# A minibinder against a nuclear transport factor 2 family protein

The binder covers one helix of its target, a nuclear transport factor 2 family protein from Fodinicola feengrottensis, together with the neighbouring loops and strands. This surface mixes hydrophobic side chains, charges and exposed backbone.

Target sequence: MRGFEAFWSRPDATLVAPILTDDVVGHWAGTAEPVRGKVDYVGCIAALLEALPDVRLTVAESASSGDFSFVRWIMQATGRRGPFEISGIDRIHTVEGLVDENHVIVDTRPHSTTAPASPSPGRNNVELATPTHRWGAKLS

Starting binder, 89 residues: GEEELKKALEAVIKEDGSSGLKEAAKAFAKVLREMLKKKLAKVIRDILQPKVSKLDEKSQERVKLAILKELDKSDRPKFDVIFNIALIN

Here is the predicted structure of the unmutated complex.
Amino acid sequence: MRGFEAFWSRPDATLVAPILTDDVVGHWAGTAEPVRGKVDYVGCIAALLEALPDVRLTVAESASSGDFSFVRWIMQATGRRGPFEISGIDRIHTVEGLVDENHVIVDTRPHSTTAPASPSPGRNNVELATPTHRWGAKLS
Amino acid sequence: GEEELKKALEAVIKEDGSSGLKEAAKAFAKVLREMLKKKLAKVIRDILQPKVSKLDEKSQERVKLAILKELDKSDRPKFDVIFNIALIN
Repeated sequence: MRGFEAFWSRPDATLVAPILTDDVVGHWAGTAEPVRGKVDYVGCIAALLEALPDVRLTVAESASSGDFSFVRWIMQATGRRGPFEISGIDRIHTVEGLVDENHVIVDTRPHSTTAPASPSPGRNNVELATPTHRWGAKLS
Repeated sequence: GEEELKKALEAVIKEDGSSGLKEAAKAFAKVLREMLKKKLAKVIRDILQPKVSKLDEKSQERVKLAILKELDKSDRPKFDVIFNIALIN
């Protein structure tokens, strides 16, 4: 939790690889198939940070159950249409302290585009257990 | 390069809903493959986002799926994510 929030207050894609297993699997929101392997997983985070250079996530709530952690987060960023805010949940699984699977669920409205939200200052909470997720603001 | 990829994307969008969609998507996928590892920010910000963000939701999905079908299986998950990133805001 603290590691997740720490990372997302000042995101840096180069910090991600050390916390992942080599065979990590990322289930990004709104995608048909998971992203597999450390290189592509880190690549997706890098793509997010390049597209949204001011992105920050703060932890709203979190809970743990065995080797799973569940983090409800609020993302704040600035896109082409201005500042916005989206919430979601990461379900994070670890093996020996390393992330081997993350499943990202994003809260979107089924019948509307995601509306911009006013930014709030980012906060952080990482070890990059899971910063990675997120996309598919549009779900079927 | 970048200009070639832009033109290829425009062709996919133009052919949406027509029998030419598969060939347009194939041409885009071919050009995209050369850029995918090295120029993600350009692909997202400069090429995908300006064009696909203007489409309605059904067209966005059809365009994405048409391109995915023409990509090598190993590239599909990453492109799926990148396309969705381009739709944020």

All structures and outcomes here are computed; none comes from an experiment. Each candidate is built on and compared with the parent, the best design so far. Substitutions are always in the binder.

## Helix 5 and the centre of the site

The first candidate is Pro77→Tyr/Lys78→Met. Pro77 rests on target Glu33, Pro34 and Val35, and Lys78 forms a salt bridge with target Asp40. The pair comes out far behind in the prediction, with no reliable model of the complex. A crowded ring or the lost charge could be responsible.

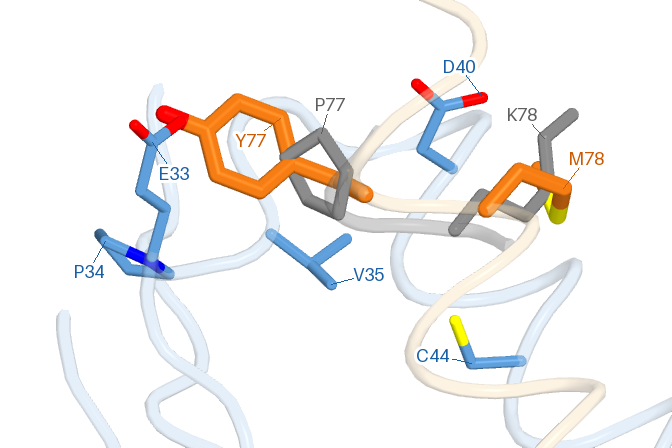
Pro77→Tyr/Lys78→Met laid onto the parent's pose, with old side chains gray, new ones orange, and target Glu33, Pro34, Val35 and Asp40 blue. In every panel, a dashed line is a polar contact in that particular model; a bond that most other predictions lack is treated as absent in the text.

Val81→Glu/Ile88→Tyr changes two hydrophobic contacts: Val81 with target Trp28 and Cys44, and Ile88 with target Leu52, Phe84 and Trp135. The predicted effect is strongly negative. The binder cannot be placed with confidence; burying a carboxylate is probably costly, though the tyrosine may contribute.

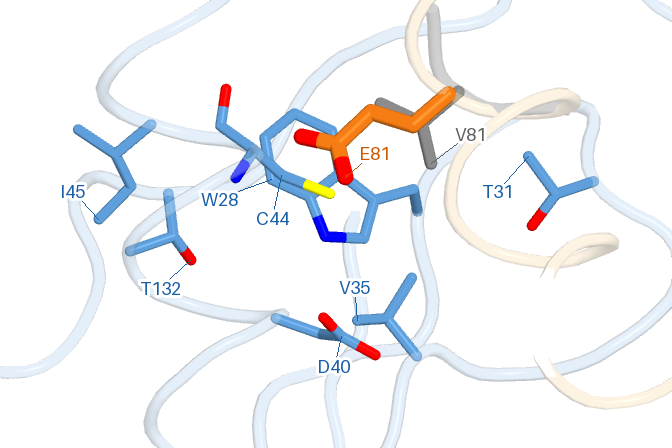
Val81→Glu laid onto the parent's pose, near target Trp28 and Cys44.

In Pro77→Ser/Asp80→Glu/Ile85→Ala, the proline beside target Pro34 is replaced again. Asp80 touches target Thr31 and hydrogen-bonds to the Ala32 backbone, while Ile85 lies against target Ala47 and Leu48. This combination is predicted to weaken binding. No dependable pose emerges, so lost hydrophobic bulk at 85 is only one possible cause.

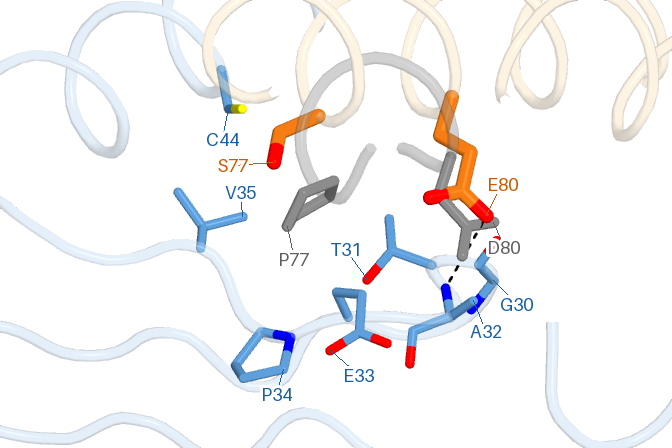
Asp80→Glu and Pro77→Ser beside target residues Gly30 to Val35.

## Helices 3 and 5 along the target helix

Ala41→His/Glu57→Gly replaces an alanine that touches target Glu50 and bonds to it through its own backbone, and a glutamate that grazes target Lys138. The candidate falls behind in the prediction. His41 only brushes target Glu50 and Ala51, and the binder shifts, taking its Arg45 off target Ala51. The ring may be too bulky here, or glycine may loosen helix 4.

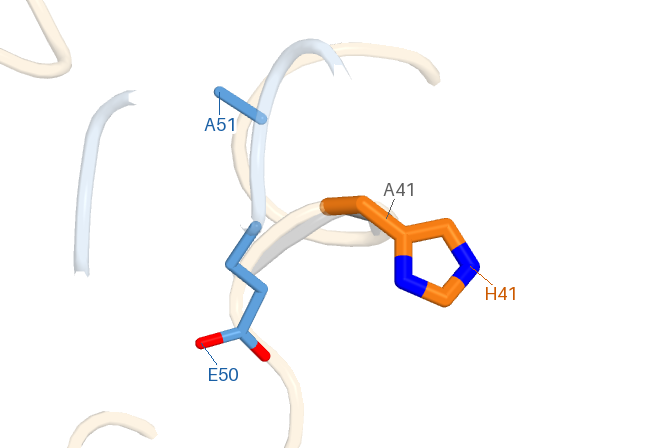
Ala41→His near target Glu50 and Ala51, with the parent laid onto the new pose.

Pro77→Tyr/Asn84→Tyr replaces the proline on target Glu33 to Val35 and an asparagine bonded to the backbone of target Gly30. It is predicted to be very damaging, and leaves no trustworthy pose. Both candidates with Tyr77 fare badly, which suggests limited room, but neither isolates it.

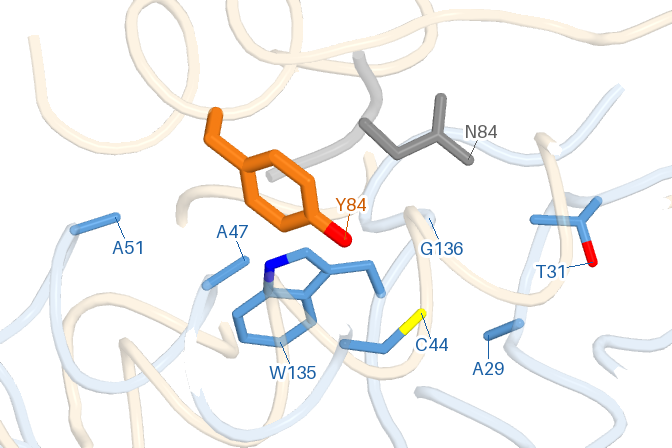
Asn84→Tyr laid onto the parent's pose, near target Ala29, Thr31 and Trp135.

With Asp80→Gln/Val81→Trp, the contacts at stake are target Thr31 and Ala32 for the aspartate, and target Trp28 and Cys44 for the valine. The predicted effect is negative. Gln80 keeps its contacts, and Trp81 adds target Leu48, Trp135 and a bond to the Cys44 backbone. However, the binder moves, and its Arg45 and Asn89 lose packing. The indole may gain locally at the expense of the wider fit.

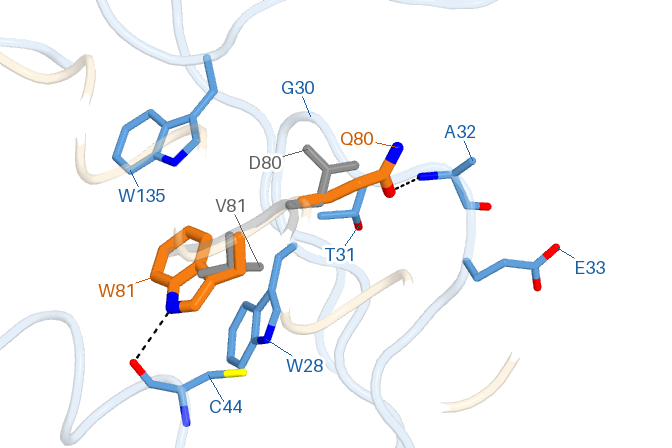
Val81→Trp and Asp80→Gln among target Trp28, Thr31, Ala32, Cys44 and Trp135.

Ala41→Gly/Lys42→Leu alters the alanine against target Glu50 and a lysine with no lasting target contact. This candidate comes out ahead in the prediction and becomes the parent. Gly41 retains the backbone hydrogen bond, while Leu42 has no steady partner. Binder Ile44 gains target Ala51, and binder Ile85 loses target Ala47. Removing the methyl may let helix 3 settle differently, although either substitution could account for the gain.

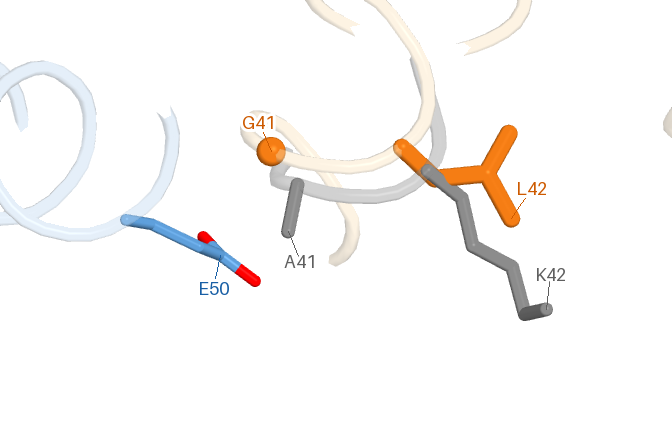
Ala41→Gly/Lys42→Leu beside target Glu50.

## The binder's C-terminal end and helix 3

Leu87→Val/Ile88→Leu reshapes the leucine on target Arg134 and the isoleucine on target Leu52, Phe84 and Trp135. Binding is predicted to weaken. In a shifted pose, Val87 loses steady contact and Leu88 merely skims target Arg81 and Thr108. Side-chain shape seems to matter even when hydrophobic character is preserved.

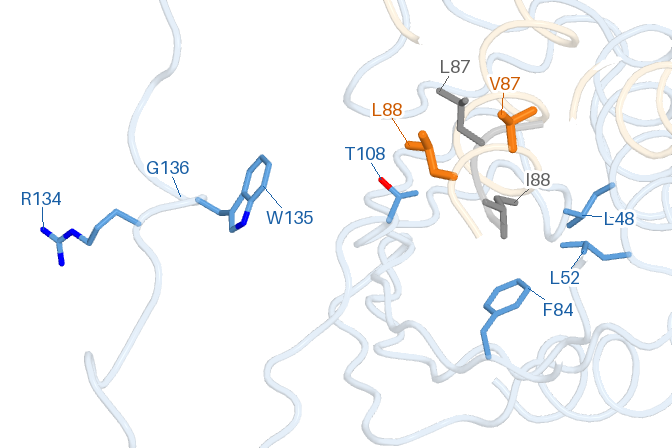
Leu87→Val/Ile88→Leu with target Leu52, Phe84, Thr108, Arg134 and Trp135.

Next is Gly41→Asn/Phe83→Asp. The Gly41 backbone bonds to target Glu50, and Phe83 makes no persistent target contact. The prediction puts this pair far behind, without a credible pose. Asparagine might crowd the target helix, or aspartate might destabilize the binder's own fold.

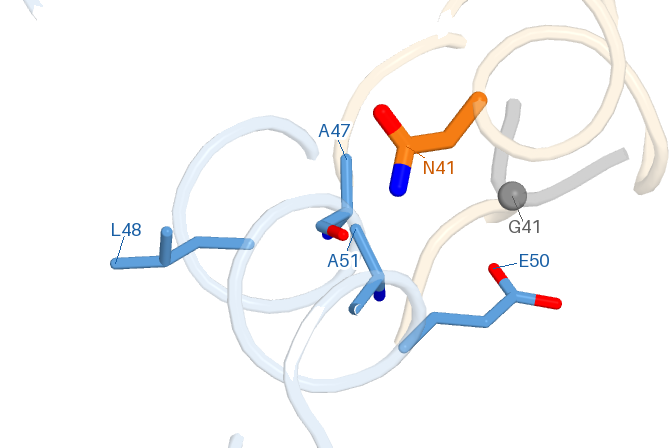
Gly41→Asn laid onto the parent's pose, near target Ala47, Glu50 and Ala51.

## The target loop around Arg80

Pro50→Trp/Asn89→Asp replaces a proline touching target Arg80 and the terminal asparagine, which contacts target Gly79, Arg81 and Phe84. It is predicted to strengthen binding greatly, and both substitutions are carried forward. Yet Trp50 has no steady target contact, and Asp89 hardly reaches target Phe84. The binder repositions: its Lys39 meets target Glu50, and its Leu42 gains target Pro53 and a backbone bond with Glu50, while its Ile44 packing and Lys78 salt bridge disappear. The new side chains' contacts do not explain the gain; perhaps removing proline relaxes helix 3.

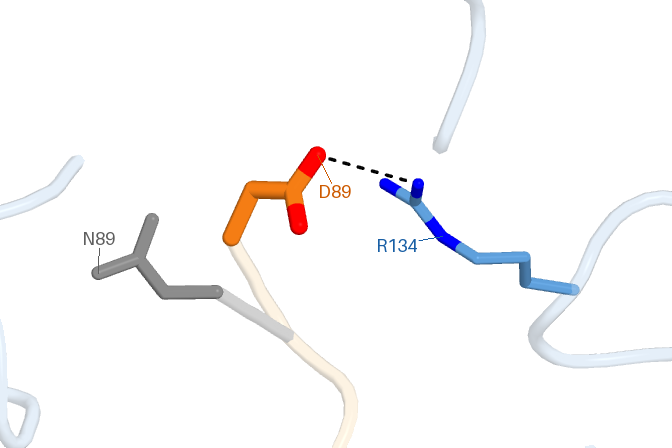
Asn89→Asp with target Arg134, the parent laid onto the new pose.

In Pro77→Asn/Ile88→Leu/Asp89→Asn, the proline starts on target Val35 and Cys44, the isoleucine on target Phe84, Ile86 and Trp135, and the aspartate at the fringe of target Phe84. The predicted effect is positive, making this the parent. Asn77 keeps the proline's partners, Leu88 holds target Phe84 and Ile86, and Asn89 recovers its earlier packing and hydrogen-bonds to target Arg81. As the pose adjusts, binder Gln49 bonds to target Arg80 and binder Lys73 pairs with target Asp40. Refastening the loop is a plausible reason. Leu88 also appeared in a losing candidate, so its value may depend on context.

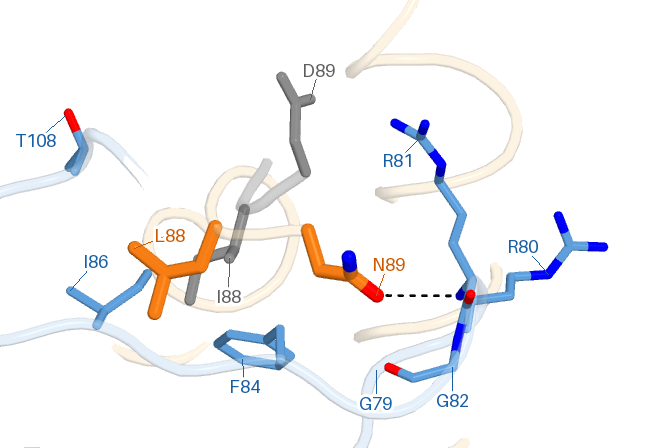
Asp89→Asn and Ile88→Leu against target Gly79 to Gly82, Phe84 and Ile86.

## The target helix and its flanking loops

Lys78→Leu/Ile82→Met changes two residues on target Ala47, with the lysine also touching target Gly43. The pair is predicted to be highly damaging. Leu78 retains only target Gly43, Met82 stays on target Ala47, and binder Val81 loses target Leu48. These modest changes do not fully explain so large a setback.

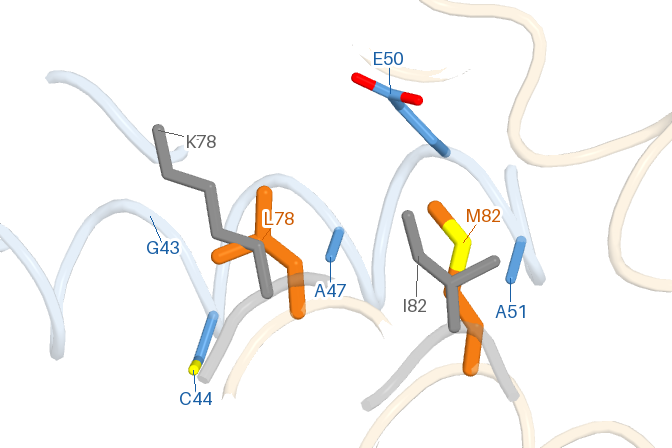
Lys78→Leu/Ile82→Met facing target Gly43, Cys44 and Ala47.

Arg45→Val/Gln49→Ile replaces two side chains that hydrogen-bond to target backbone, the arginine at Ala51 and Thr78, the glutamine at Arg80. Predicted binding weakens sharply. Val45 still touches target Ala51 and Ile49 target Arg80, but those bonds vanish, as do bonds from binder Gly41 and Asn89. Hydrophobic contact apparently cannot replace this polar network.

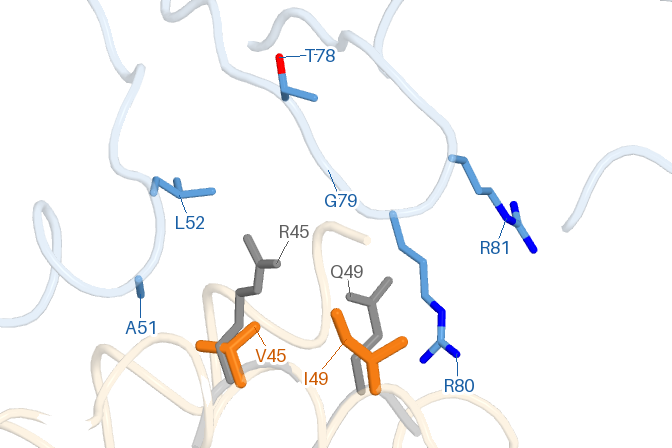
Arg45→Val/Gln49→Ile near target Ala51, Thr78, Gly79 and Arg80.

Asp80→Gln/Asn89→Tyr involves both flanks: Asp80 on target Thr31 and Ala32, and Asn89 on target Gly79, Arg81 and Phe84. It comes out behind in the prediction. Gln80 keeps only target Thr31, Tyr89 keeps only target Phe84, and the altered pose costs binder Arg45 and Gln49 hydrogen bonds. Looser attachment to both loops is the likely cause.

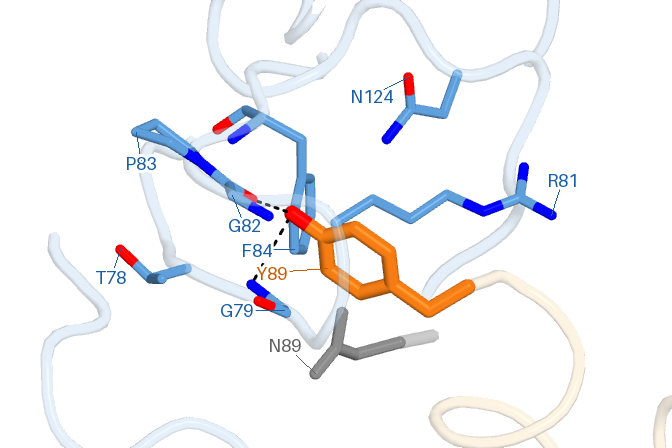
Asn89→Tyr beside target Gly79, Arg81 and Phe84.

## Around target Gly30

Ser74→Leu/Asn84→Asp exchanges a serine bonded to target Asp40 and an asparagine bonded to the backbone of target Ala29 and Gly30. The predicted effect is large and negative. Neither new residue holds a contact, and helix 3 loses interactions as the binder moves. Neither side chain can ordinarily donate a hydrogen bond, which may be the trouble.

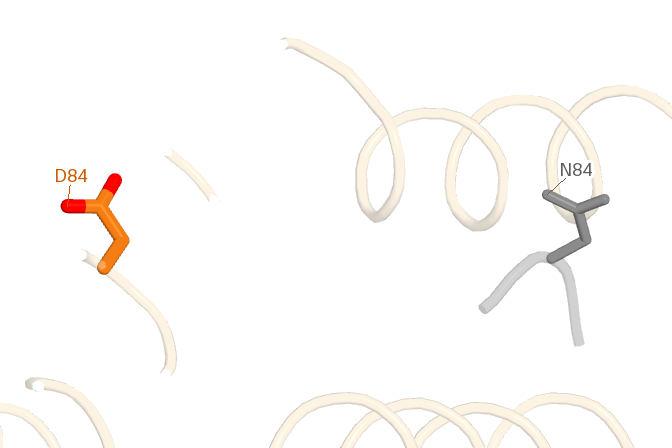
Asn84→Asp, with the parent laid onto the new pose and no target residue close enough to draw.

Trp50→Tyr/Asn84→Ser changes a tryptophan just grazing target Arg80 and the same asparagine on target Ala29 and Gly30. The pair is predicted to be tolerated, about level with the parent, which is retained. Tyr50 rests on target Arg80, and Ser84 preserves the bond to target Gly30. A small donor may suffice at 84, consistent with the setbacks involving aspartate and bulky tyrosine there.

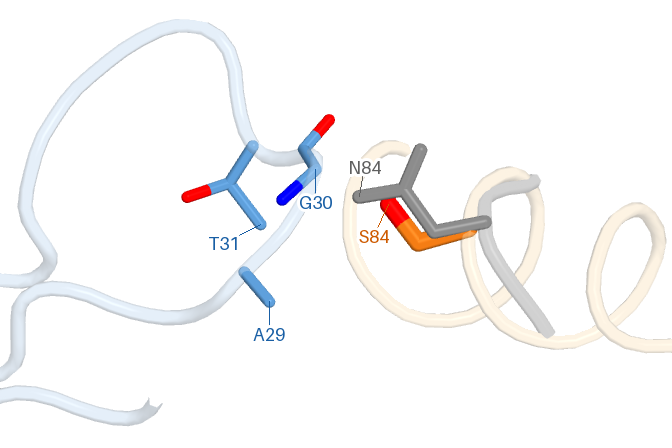
Asn84→Ser beside target Ala29, Gly30 and Thr31.

Gly41→Leu/Lys64→Arg replaces the glycine bonded to target Glu50 and a lysine bonded to the backbone of target Gly30. This candidate lands far behind in the prediction. Leu41 contacts target Ala47 and Glu50 without the hydrogen bond, Arg64 approaches target Arg134, and the shift separates binder Lys73 from target Asp40. Both added bulk and like-charge repulsion could contribute.

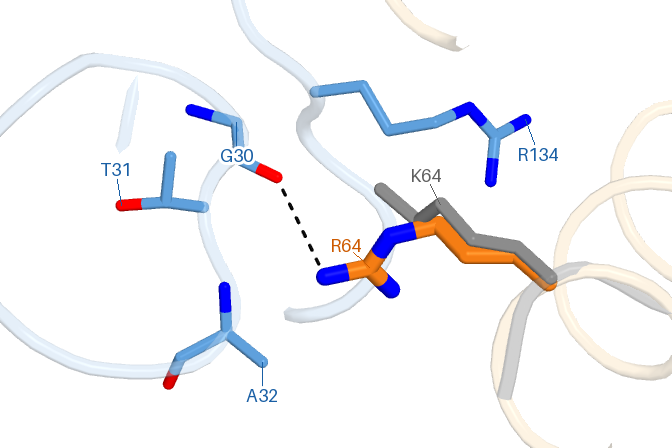
Lys64→Arg near target Gly30 and Arg134, with the parent laid onto the new pose.

## What this surface asks of a binder

The best design carries Ala41→Gly/Lys42→Leu/Pro50→Trp/Pro77→Asn/Ile88→Leu and comes out far ahead of the start, with a confidently modelled interface.

Final sequence: GEEELKKALEAVIKEDGSSGLKEAAKAFAKVLREMLKKKLGLVIRDILQWKVSKLDEKSQERVKLAILKELDKSDRNKFDVIFNIALLN

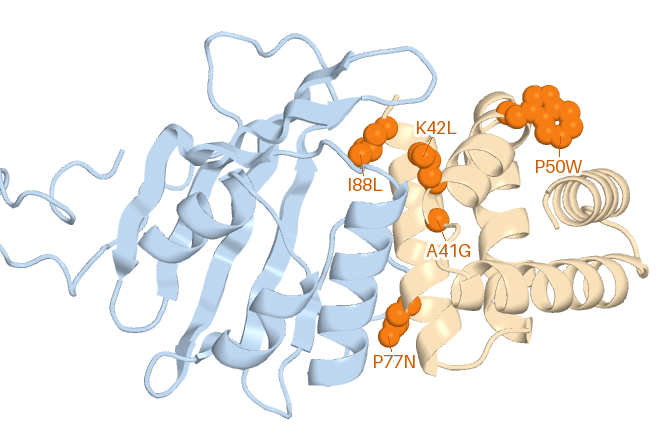
The whole final complex, target pale blue and binder pale orange, with side chains that differ from the start as orange spheres.

The predictions favor moderately sized aliphatic residues along helix 5: Val81 on target Trp28, Cys44 and Leu48, Ile82 on target Ala47, Ile85 on target Leu48, Ala51 and Leu52, and Leu88 on target Phe84 and Ile86.

Around that core they favor polar side chains that reach target backbone, namely binder Arg45, Gln49 and Asn89 on one flank, and Lys64, Asp80 and asparagine or serine at 84 on the other. Binder Lys73 and Ser74 engage target Asp40, and binder Lys78 lies along the target helix. Helix 3 fares best with glycine at 41, leucine at 42 and an aromatic residue replacing proline at 50.

They disfavor larger residues at 41, aromatic rings at 77, 81, 84 or 89, carboxylates at 81 or 84, hydrophobic replacements for the polar anchors, and positive charge close to target Arg134. Because every candidate combines substitutions, these preferences for individual positions remain inferences.